Client: The target is a bacterial recombinase: MKGKSPSAAQKRFHDALCQNVGCVACRNDWIGNFNVLIHHIDGRTKPEAHWLVLPLCAGHHQDGTGAPGLIAVHPYKARFEARYGKQRDLLVWAIEILQTQGQVVPDAALSAAGMLEAA

The starting antibody Fv, with each chain numbered sequentially, is: VH: QVQLQQSGPRLVRPSQTLSLTCAISGDSITNGPYIWSWIRQSPSRGLEWLGRTMYNDQWSNDYAVSVKSRITVNPDTSRNQFTLQLNSVTPEDTALYYCARFDKRARPGRPPKDYWGQGTLVTVSS VL: QSALTQPASVSGSPGQSITISCTGTSSDLRLTDFLSWYQQHPDKAPKVLLYEVSKRASGVSSRFSGSKSGNTASLTISGLQAEDQADYHCSSLDSSFHLVFGGGTKLTVL

Predicted starting complex, target first:
């Protein structure tokens, strides 16, 4: 089953994460790395898939593609989350970083992350 | 109770190497991926971060651009300490030197807690 | 030369409010999740007052508050007390994630 391409709004959100947050796992360690890919937390096929994303460098995204000592979410999800935090919590943190920087975060991203207080 | 205790010479001659030691008690230098830093303070430049070491399955270092060619920060796990070496010093390196441990912020709502050494005033003079 | 600019000194009387500014470039202050304020009394190491722009460190009085507008952060001390006389430093991470400090501000309580 093949997922949909991201919408223009979703692509702008991905670009904002990559340009203004960088690798959220590196940032956790006080290391700046803006050479990143978009990682889908729950894969690409679900309705909110393109909102549930993290900016990660190669070494935090896939094992064997970065510097020594990095724990990659693929295939080591449990180790990654033990070291860096739950992926949904990292998304909330990335969105809070954008908001603190004065970047606009779409309501759909906030809703997907569980940050929107709407009835 | 975490404490950082500094030691080292207070007078160094120009062109020599400045060496300072920061000994940690109350915790292990390898517990958690903490940021172990050297900072100095002078009237002309204020507070100036010099560099750090950090343990994340391996030791990694990063240094301020202004001193990168002259500085080394070395952890010593067997003595539970970390050191500063600053080569080829000049009178411009005269300052009050601090070691510090900075906490990482991986989780929201957890305030950072920093620990600083007592400071070592180092004079570089002939 | 510091990447973060602070006034060299400010003064106030007990009970007044004062504000200390910290102005940087957009790249320094875009890392506002690391923007902090430190208080330093004479012959003591700095200690953190505020982190993440406006959040108070443990045990810090609500008289200390922080804000940011554009590339300028502000520390406000209300109900000024004699023990507030100290040096105040802002800090952040630069684009290489290196720690940077402002030049510092000496607060005198008259």
């Amino acid at each position: 089953m093949k997922g949909k391409s991201p919408s223009a709004a979703q692509k702008r959100f991905h670009d904002a994460l990559c340009q203004n947050v960088g690798c959220v796992a590196c940032r956790n360690d006080w290391i700046g790395n803006f050479n990143v890919l978009i990682h889908h937390i729950d894969g690409r096929t679900k309705p909110e898939a393109h909102w549930l994303v993290l900016p990660l460098c190669a070494g935090h995204h896939q094992d064997g593609t970065g510097a020594p000592g990095l724990i990659a979410v693929h295939p080591y999800k449990a180790r990654f989350e033990a070291r860096y935090g739950k992926q949904r919590d990292l998304l909330v943190w990335a969105i809070e970083i954008l908001q603190t920087q004065g970047q606009v975060v779409p309501d759909a991203a906030l809703s997907a992350a569980g940050m929107l207080e709407a009835a | 109770q975490v404490q950082l205790q500094q030691s080292g010479p207070r007078l160094v001659r120009p062109s020599q190497t400045l060496s300072l030691t920061c000994a940690i008690s109350g915790d292990s230098i390898t517990n958690g991926p903490y940021i172990w830093s050297w900072i100095r303070q002078s009237p002309s430049r204020g507070l100036e971060w010099l560099g750090r070491t950090m343990y994340n399955d391996q030791w990694s270092n990063d240094y301020a651009v202004s001193v990168k060619s002259r500085i080394t920060v070395n952890p010593d796990t067997s003595r539970n300490q970390f050191t500063l070496q600053l080569n080829s010093v000049t009178p411009e390196d005269t300052a009050l030197y601090y070691c510090a441990r900075f906490d990482k912020r991986a989780r929201p709502g957890r305030p950072p807690k920093d620990y600083w050494g007592q400071g070592t005033l180092v004079t570089v003079s002939s | 030369q510091s990447a973060l600019t602070q006034p060299a000194s400010v003064s106030g009387s007990p009970g007044q409010s004062i504000t200390i500014s910290c102005t940087g470039t957009s790249s320094d202050l875009r890392l506002t999740d690391f923007l902090s304020w430190y208080q330093q009394h004479p012959d003591k190491a700095p200690k953190v007052l505020l982190y993440e722009v406006s959040k108070r460190a443990s045990g810090v009085s609500s008289r200390f508050s922080g804000s940011k507008s554009g590339n300028t952060a502000s520390l406000t001390i209300s109900g000024l007390q004699a023990e507030d006389q100290a040096d105040y430093h802002c800090s952040s991470l630069d684009s290489s994630f290196h720690l940077v400090f402002g030049g510092g501000t000496k607060l005198t309580v008259l």

Consultant: All structures and changes in binding here are predicted, not measured.

Client: Consider F to K at light position 97, where phenylalanine rests against target R27, W30, I31, G32 and F34. Does it raise, lower, or preserve predicted binding?

Consultant: It lowers it sharply, so the start remains the parent. No reliable bound arrangement emerges. Lysine probably cannot replace the ring's broad contact, and it may repel target R27.

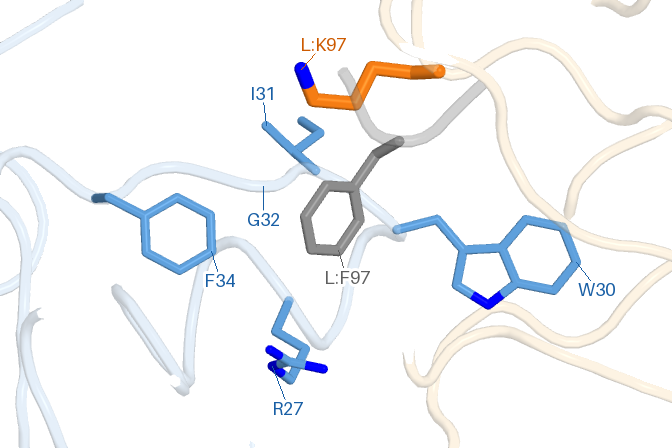
F to K at light position 97, with the old side chain gray, the new one orange, and target R27, W30, I31, G32 and F34 blue. Here and below, any dashes link polar atoms that lie close in one sampled model; a bond that most other predictions lack is treated as absent in the text.

Client: Before I order N to L at heavy position 56 with D to T at heavy position 103, does the pair hurt binding? The asparagine hydrogen-bonds to target D29 and R83; the aspartate grazes target W30.

Consultant: No, predicted binding improves greatly, and this becomes the parent. Leucine lies against target D29, while threonine makes no lasting contact. Better packing or shedding a negative charge could help, but neither substitution can be credited alone.

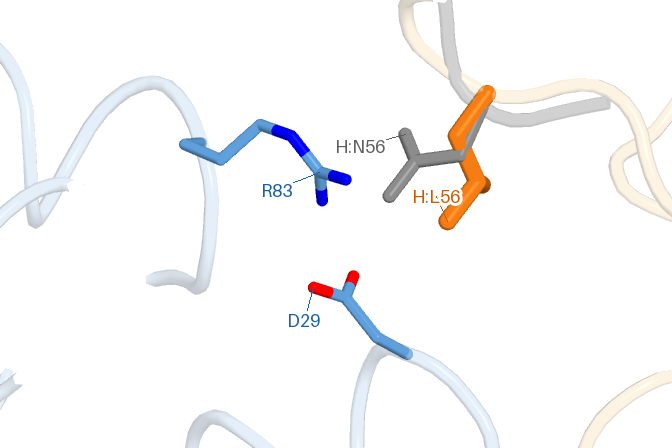
N to L at heavy position 56 near target D29 and R83, with the old binder overlaid on the new pose.

Client: Would R to N at heavy position 105, which leans on target W93, tighten or loosen the grip?

Consultant: Loosen it considerably, by prediction, so the parent stays. Asparagine only brushes W93, and is probably too short to cover that ring as arginine does.

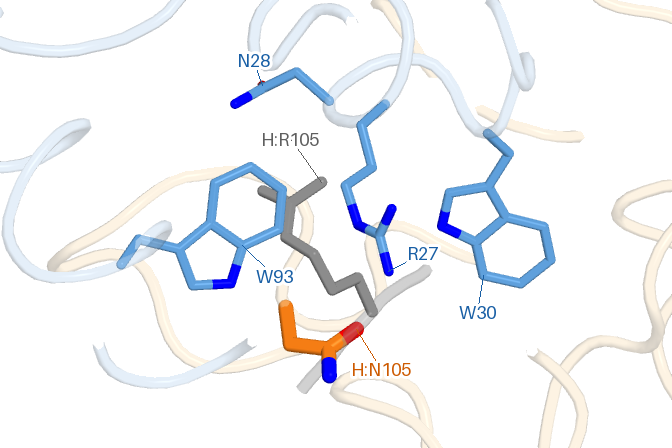
R to N at heavy position 105, with target R27, N28, W30 and W93.

Client: Consider F to P at light position 97, removing the ring against target R27, W30, I31 and G32. Does binding rise, fall, or hold?

Consultant: Predicted binding falls steeply, and phenylalanine stays. The design has no dependable placement on the target. Proline likely leaves the patch uncovered and may distort the binder's loop.

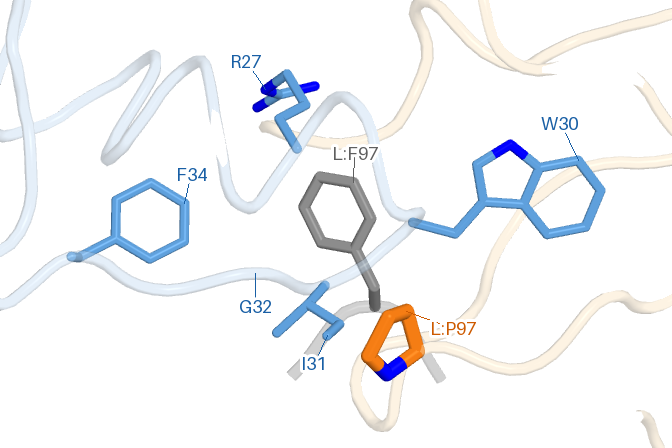
F to P at light position 97, with target R27, W30, I31, G32 and F34.

Client: Before I order D to G at light position 33 with S to T at light position 96, does binding suffer? The aspartate forms a salt bridge with target R27 and contacts target I97; the serine has no regular partner.

Consultant: Yes, it is predicted to suffer badly, so neither is kept. The complex is too uncertain to assign contacts. Losing the salt bridge is a plausible cause, though the substitutions are not separated.

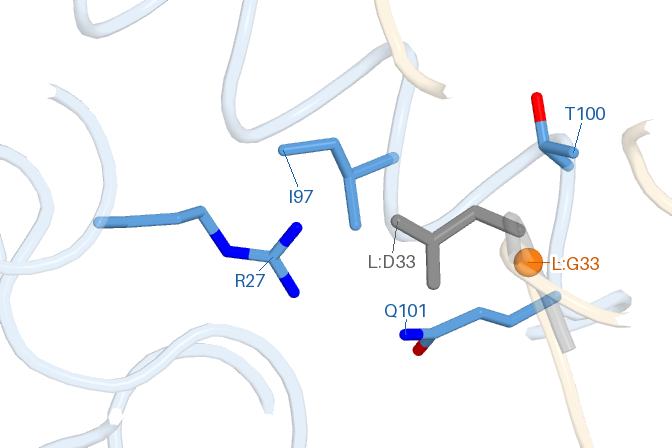
D to G at light position 33, overlaid on the earlier pose, with target R27, I97, T100 and Q101.

Client: Heavy K104 touches and hydrogen-bonds to target N28. Would K to L at that position tighten or loosen the grip?

Consultant: The modelled grip loosens, so lysine stays. Leucine meets target D29 and W30, with a backbone hydrogen bond to W30, but loses the N28 bond. This polar spot seems to suit lysine's amine better than a hydrocarbon.

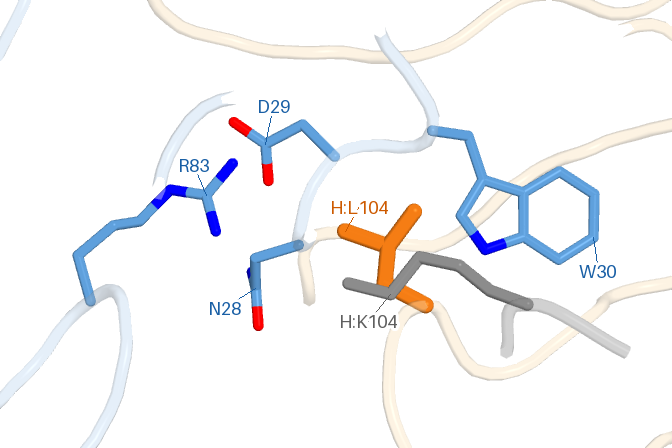
K to L at heavy position 104, with target N28, D29, W30 and R83.

Client: Consider F to Q at light position 97, again facing target R27, W30, I31 and G32. Does it raise, lower, or preserve binding?

Consultant: It greatly lowers predicted binding, and the parent stands. No trustworthy complex results. Glutamine is neutral and flexible, so the missing aromatic ring, more than charge or rigidity, likely links the losses here.

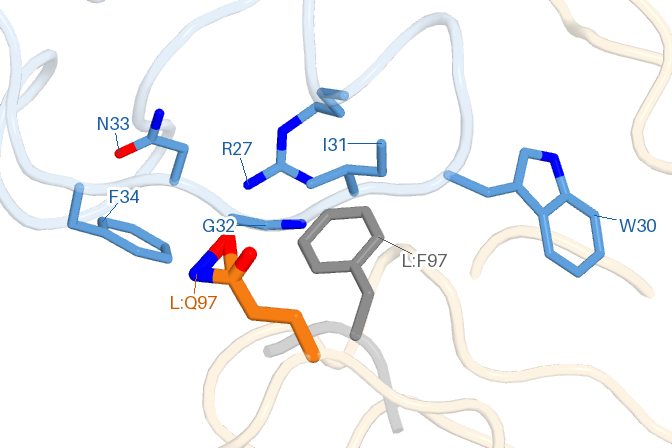
F to Q at light position 97, with target R27 and W30 through F34.

Client: Light S95 has no consistent target contact. Before S to V at that position goes on the order sheet, does it hurt?

Consultant: Yes, predicted binding suffers, so serine remains. Valine gains packing against target F34, so the contacts do not explain the decline.

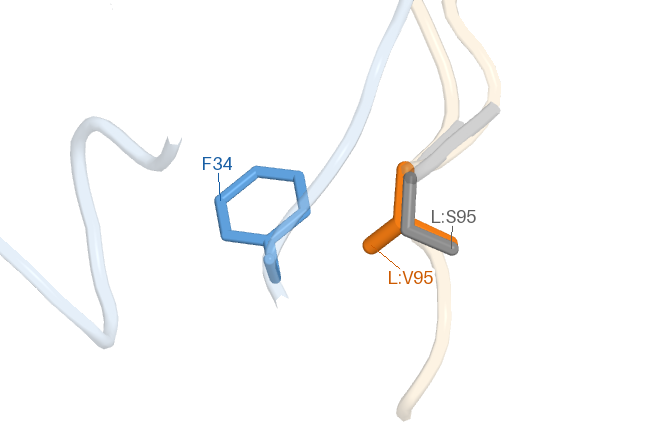
S to V at light position 95, with target F34.

Client: Would P to F at heavy position 33 tighten or loosen the grip? The proline makes no sustained target contact in the parent.

Consultant: It is predicted to tighten it, making this the new parent. Phenylalanine lightly touches target A82 and R83. Heavy R107 gains a hydrogen bond to the target's R83 backbone, while heavy K104 stops packing against target N28. The benefit may come partly from neighboring loops settling against that helix.

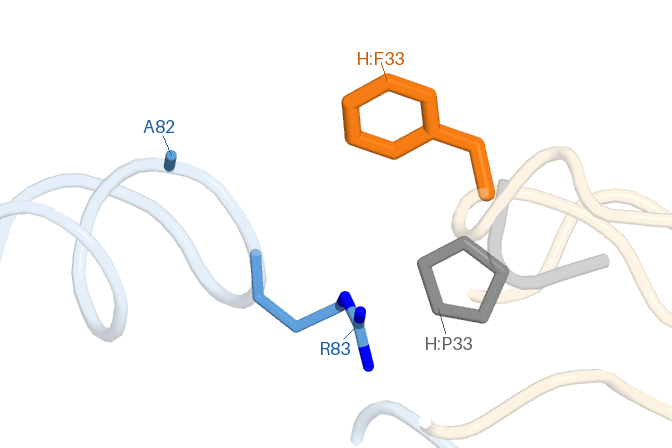
P to F at heavy position 33 near target A82 and R83, with the old binder overlaid on the new pose.

Client: Consider I to G at heavy position 35, which sits against target W30. Does binding rise, fall, or hold?

Consultant: Computed binding falls, and isoleucine stays. Glycine scarcely reaches W30. Heavy R52 and M54 pick up contact with that ring, but M54 leaves target D29 and I31, and heavy R107 loses its bond to target R83. The rearrangement probably compensates poorly for a hydrophobic gap.

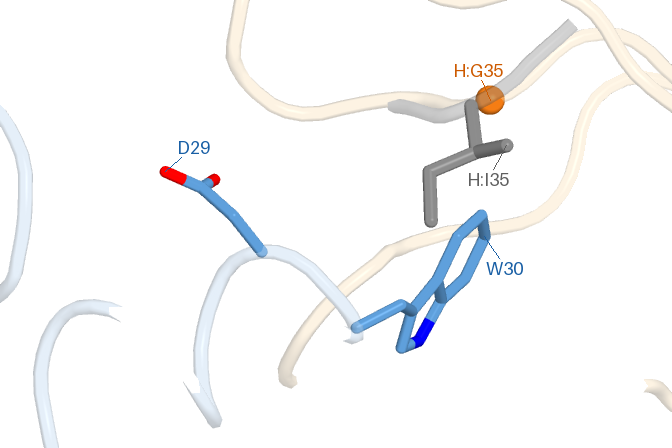
I to G at heavy position 35, with target D29 and W30.

Client: Before I order T to I at heavy position 103, where threonine now skims target W30, does it hurt binding?

Consultant: No, it is predicted to be essentially neutral, and the parent is retained. Isoleucine also just skims W30, so its extra hydrophobicity likely goes unused. Elsewhere, heavy Q58 gains contact with target P68, and light R30 loses a backbone hydrogen bond with target Q101.

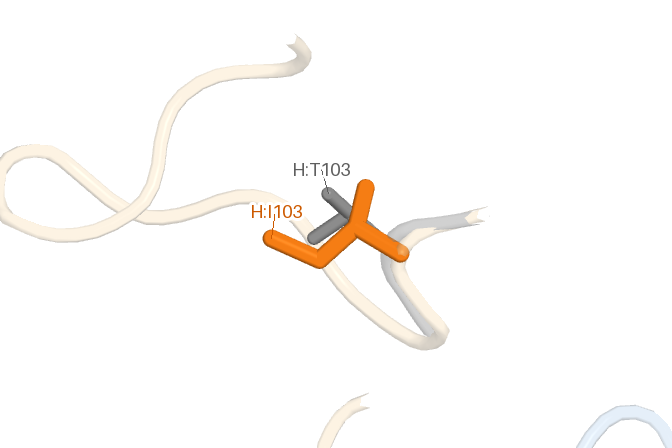
T to I at heavy position 103, with no target residue near enough to draw.

Client: Would P to Y at heavy position 112, which has no stable target contact, tighten or loosen the grip?

Consultant: Tighten it, according to the prediction, and this becomes the parent. Tyrosine only grazes target W30. Light T32 gains packing against target T100, while heavy K104 comes near the similarly charged target R83. With so little direct contact, the gain may reflect a change in loop shape.

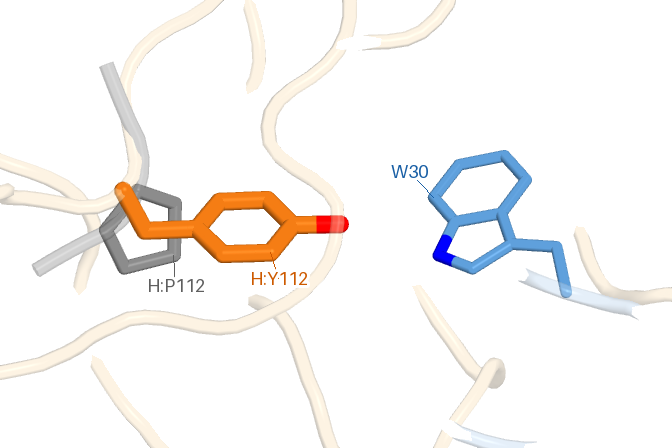
P to Y at heavy position 112, with target W30.

Client: Consider K to R at heavy position 104. Lysine now has a salt bridge and packing with target D29, a backbone hydrogen bond with target W30, and target R83 nearby. Is binding raised, lowered, or preserved?

Consultant: Lowered, in the prediction, so lysine stays. Arginine keeps those interactions and adds packing and hydrogen bonds with target N28 and R83. However, heavy R105 loses its bonds to target N28 and Y84, and heavy Q58 its bond to target P68. The larger charged group may gain contacts at its neighbors' expense.

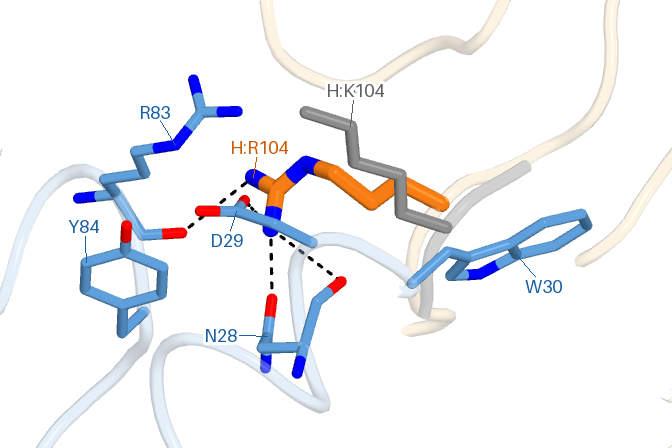
K to R at heavy position 104, with target N28, D29, W30, R83 and Y84.

Client: Before I order K to W at heavy position 104, replacing that same partner of target D29, does it hurt?

Consultant: Yes, expected binding suffers severely, and the parent is unchanged. Tryptophan presses against target N28, D29 and W30 without the salt bridge, and light T32 loses hold of target T100. A bulky, uncharged ring probably mismatches both the space and its polarity.

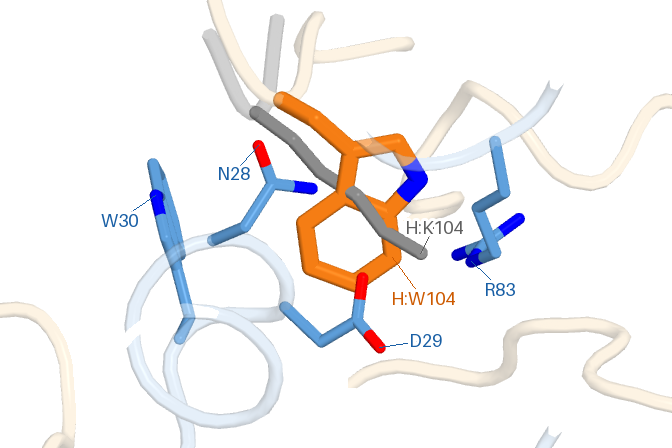
K to W at heavy position 104, with target N28, D29, W30 and R83.

Client: Would G to P at heavy position 32, which just reaches target R83, tighten or loosen the grip?

Consultant: Neither, likely: predicted binding is about the same, so glycine stays. Proline rests against R83, heavy D57 gains a salt bridge to it, and heavy K104 is no longer close to its charge. These favorable-looking contacts leave the flat result unexplained.

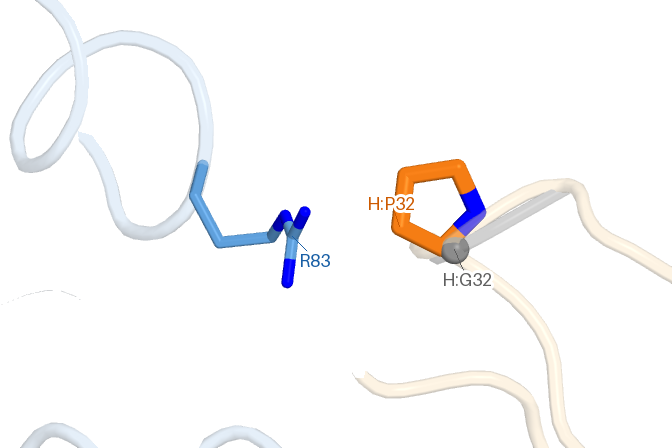
G to P at heavy position 32, with target R83.

Client: Consider R to M at heavy position 105 with F to G at light position 97. The arginine hydrogen-bonds to target N28 and the Y84 backbone and lies against target W93; the phenylalanine covers target R27, W30, I31, G32 and F34. Does binding rise, fall, or hold?

Consultant: Predicted binding drops heavily, so neither carries forward. Methionine contacts target N28 and W93 without the hydrogen bonds, and glycine keeps only a faint touch on target W30. Losing the ring probably matters, given the other light 97 designs, but methionine's share is unknown.

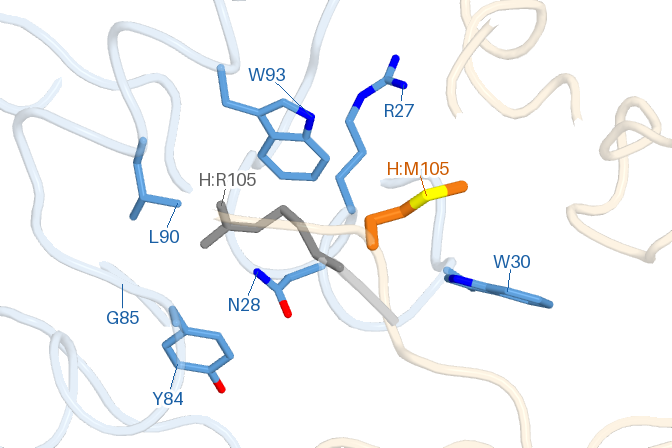
R to M at heavy position 105, with target residues including N28, Y84 and W93.

Client: Which design is best overall?

Consultant: The one with P to F at position 33, N to L at position 56, D to T at position 103 and P to Y at position 112, all in the heavy chain. Its interface is confidently modelled, and its predicted binding is far better than the start's.

Its sequence is: VH: QVQLQQSGPRLVRPSQTLSLTCAISGDSITNGFYIWSWIRQSPSRGLEWLGRTMYLDQWSNDYAVSVKSRITVNPDTSRNQFTLQLNSVTPEDTALYYCARFTKRARPGRPYKDYWGQGTLVTVSS VL: QSALTQPASVSGSPGQSITISCTGTSSDLRLTDFLSWYQQHPDKAPKVLLYEVSKRASGVSSRFSGSKSGNTASLTISGLQAEDQADYHCSSLDSSFHLVFGGGTKLTVL

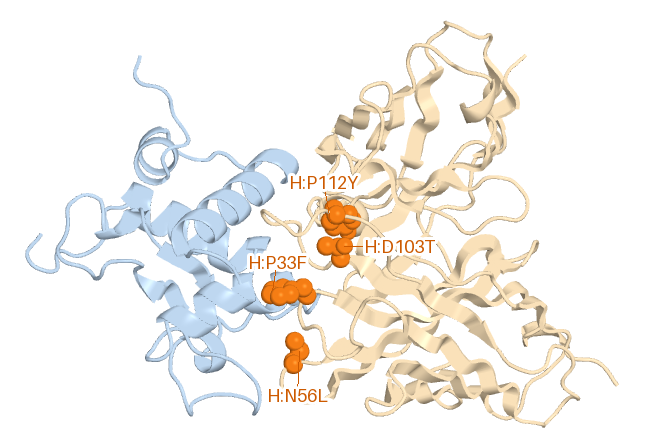
The whole final complex, with the target pale blue, the binder pale orange, and side chains that differ from the start as orange spheres.

Client: What does this target want from a binder?

Consultant: The predictions favor hydrophobic cover around the target's W30 loop, particularly phenylalanine at light 97 and isoleucine at heavy 35. Heavy F102 and light F34 also contact W30, though no design varies them.

Around that core, they favor well-fitted charges: lysine at heavy 104 for target D29, a long arginine at heavy 105 reaching target N28, Y84 and W93, and probably aspartate at light 33 for target R27. At the margins, they prefer aromatics to proline at heavy 33 and 112, and heavy L56 with T103 as a pair.

They argue against removing the light 97 ring, shortening heavy 35 or 105, placing valine at light 95, or exchanging heavy K104 for a hydrophobic residue or even arginine. Extra contacts alone do not ensure better predicted binding.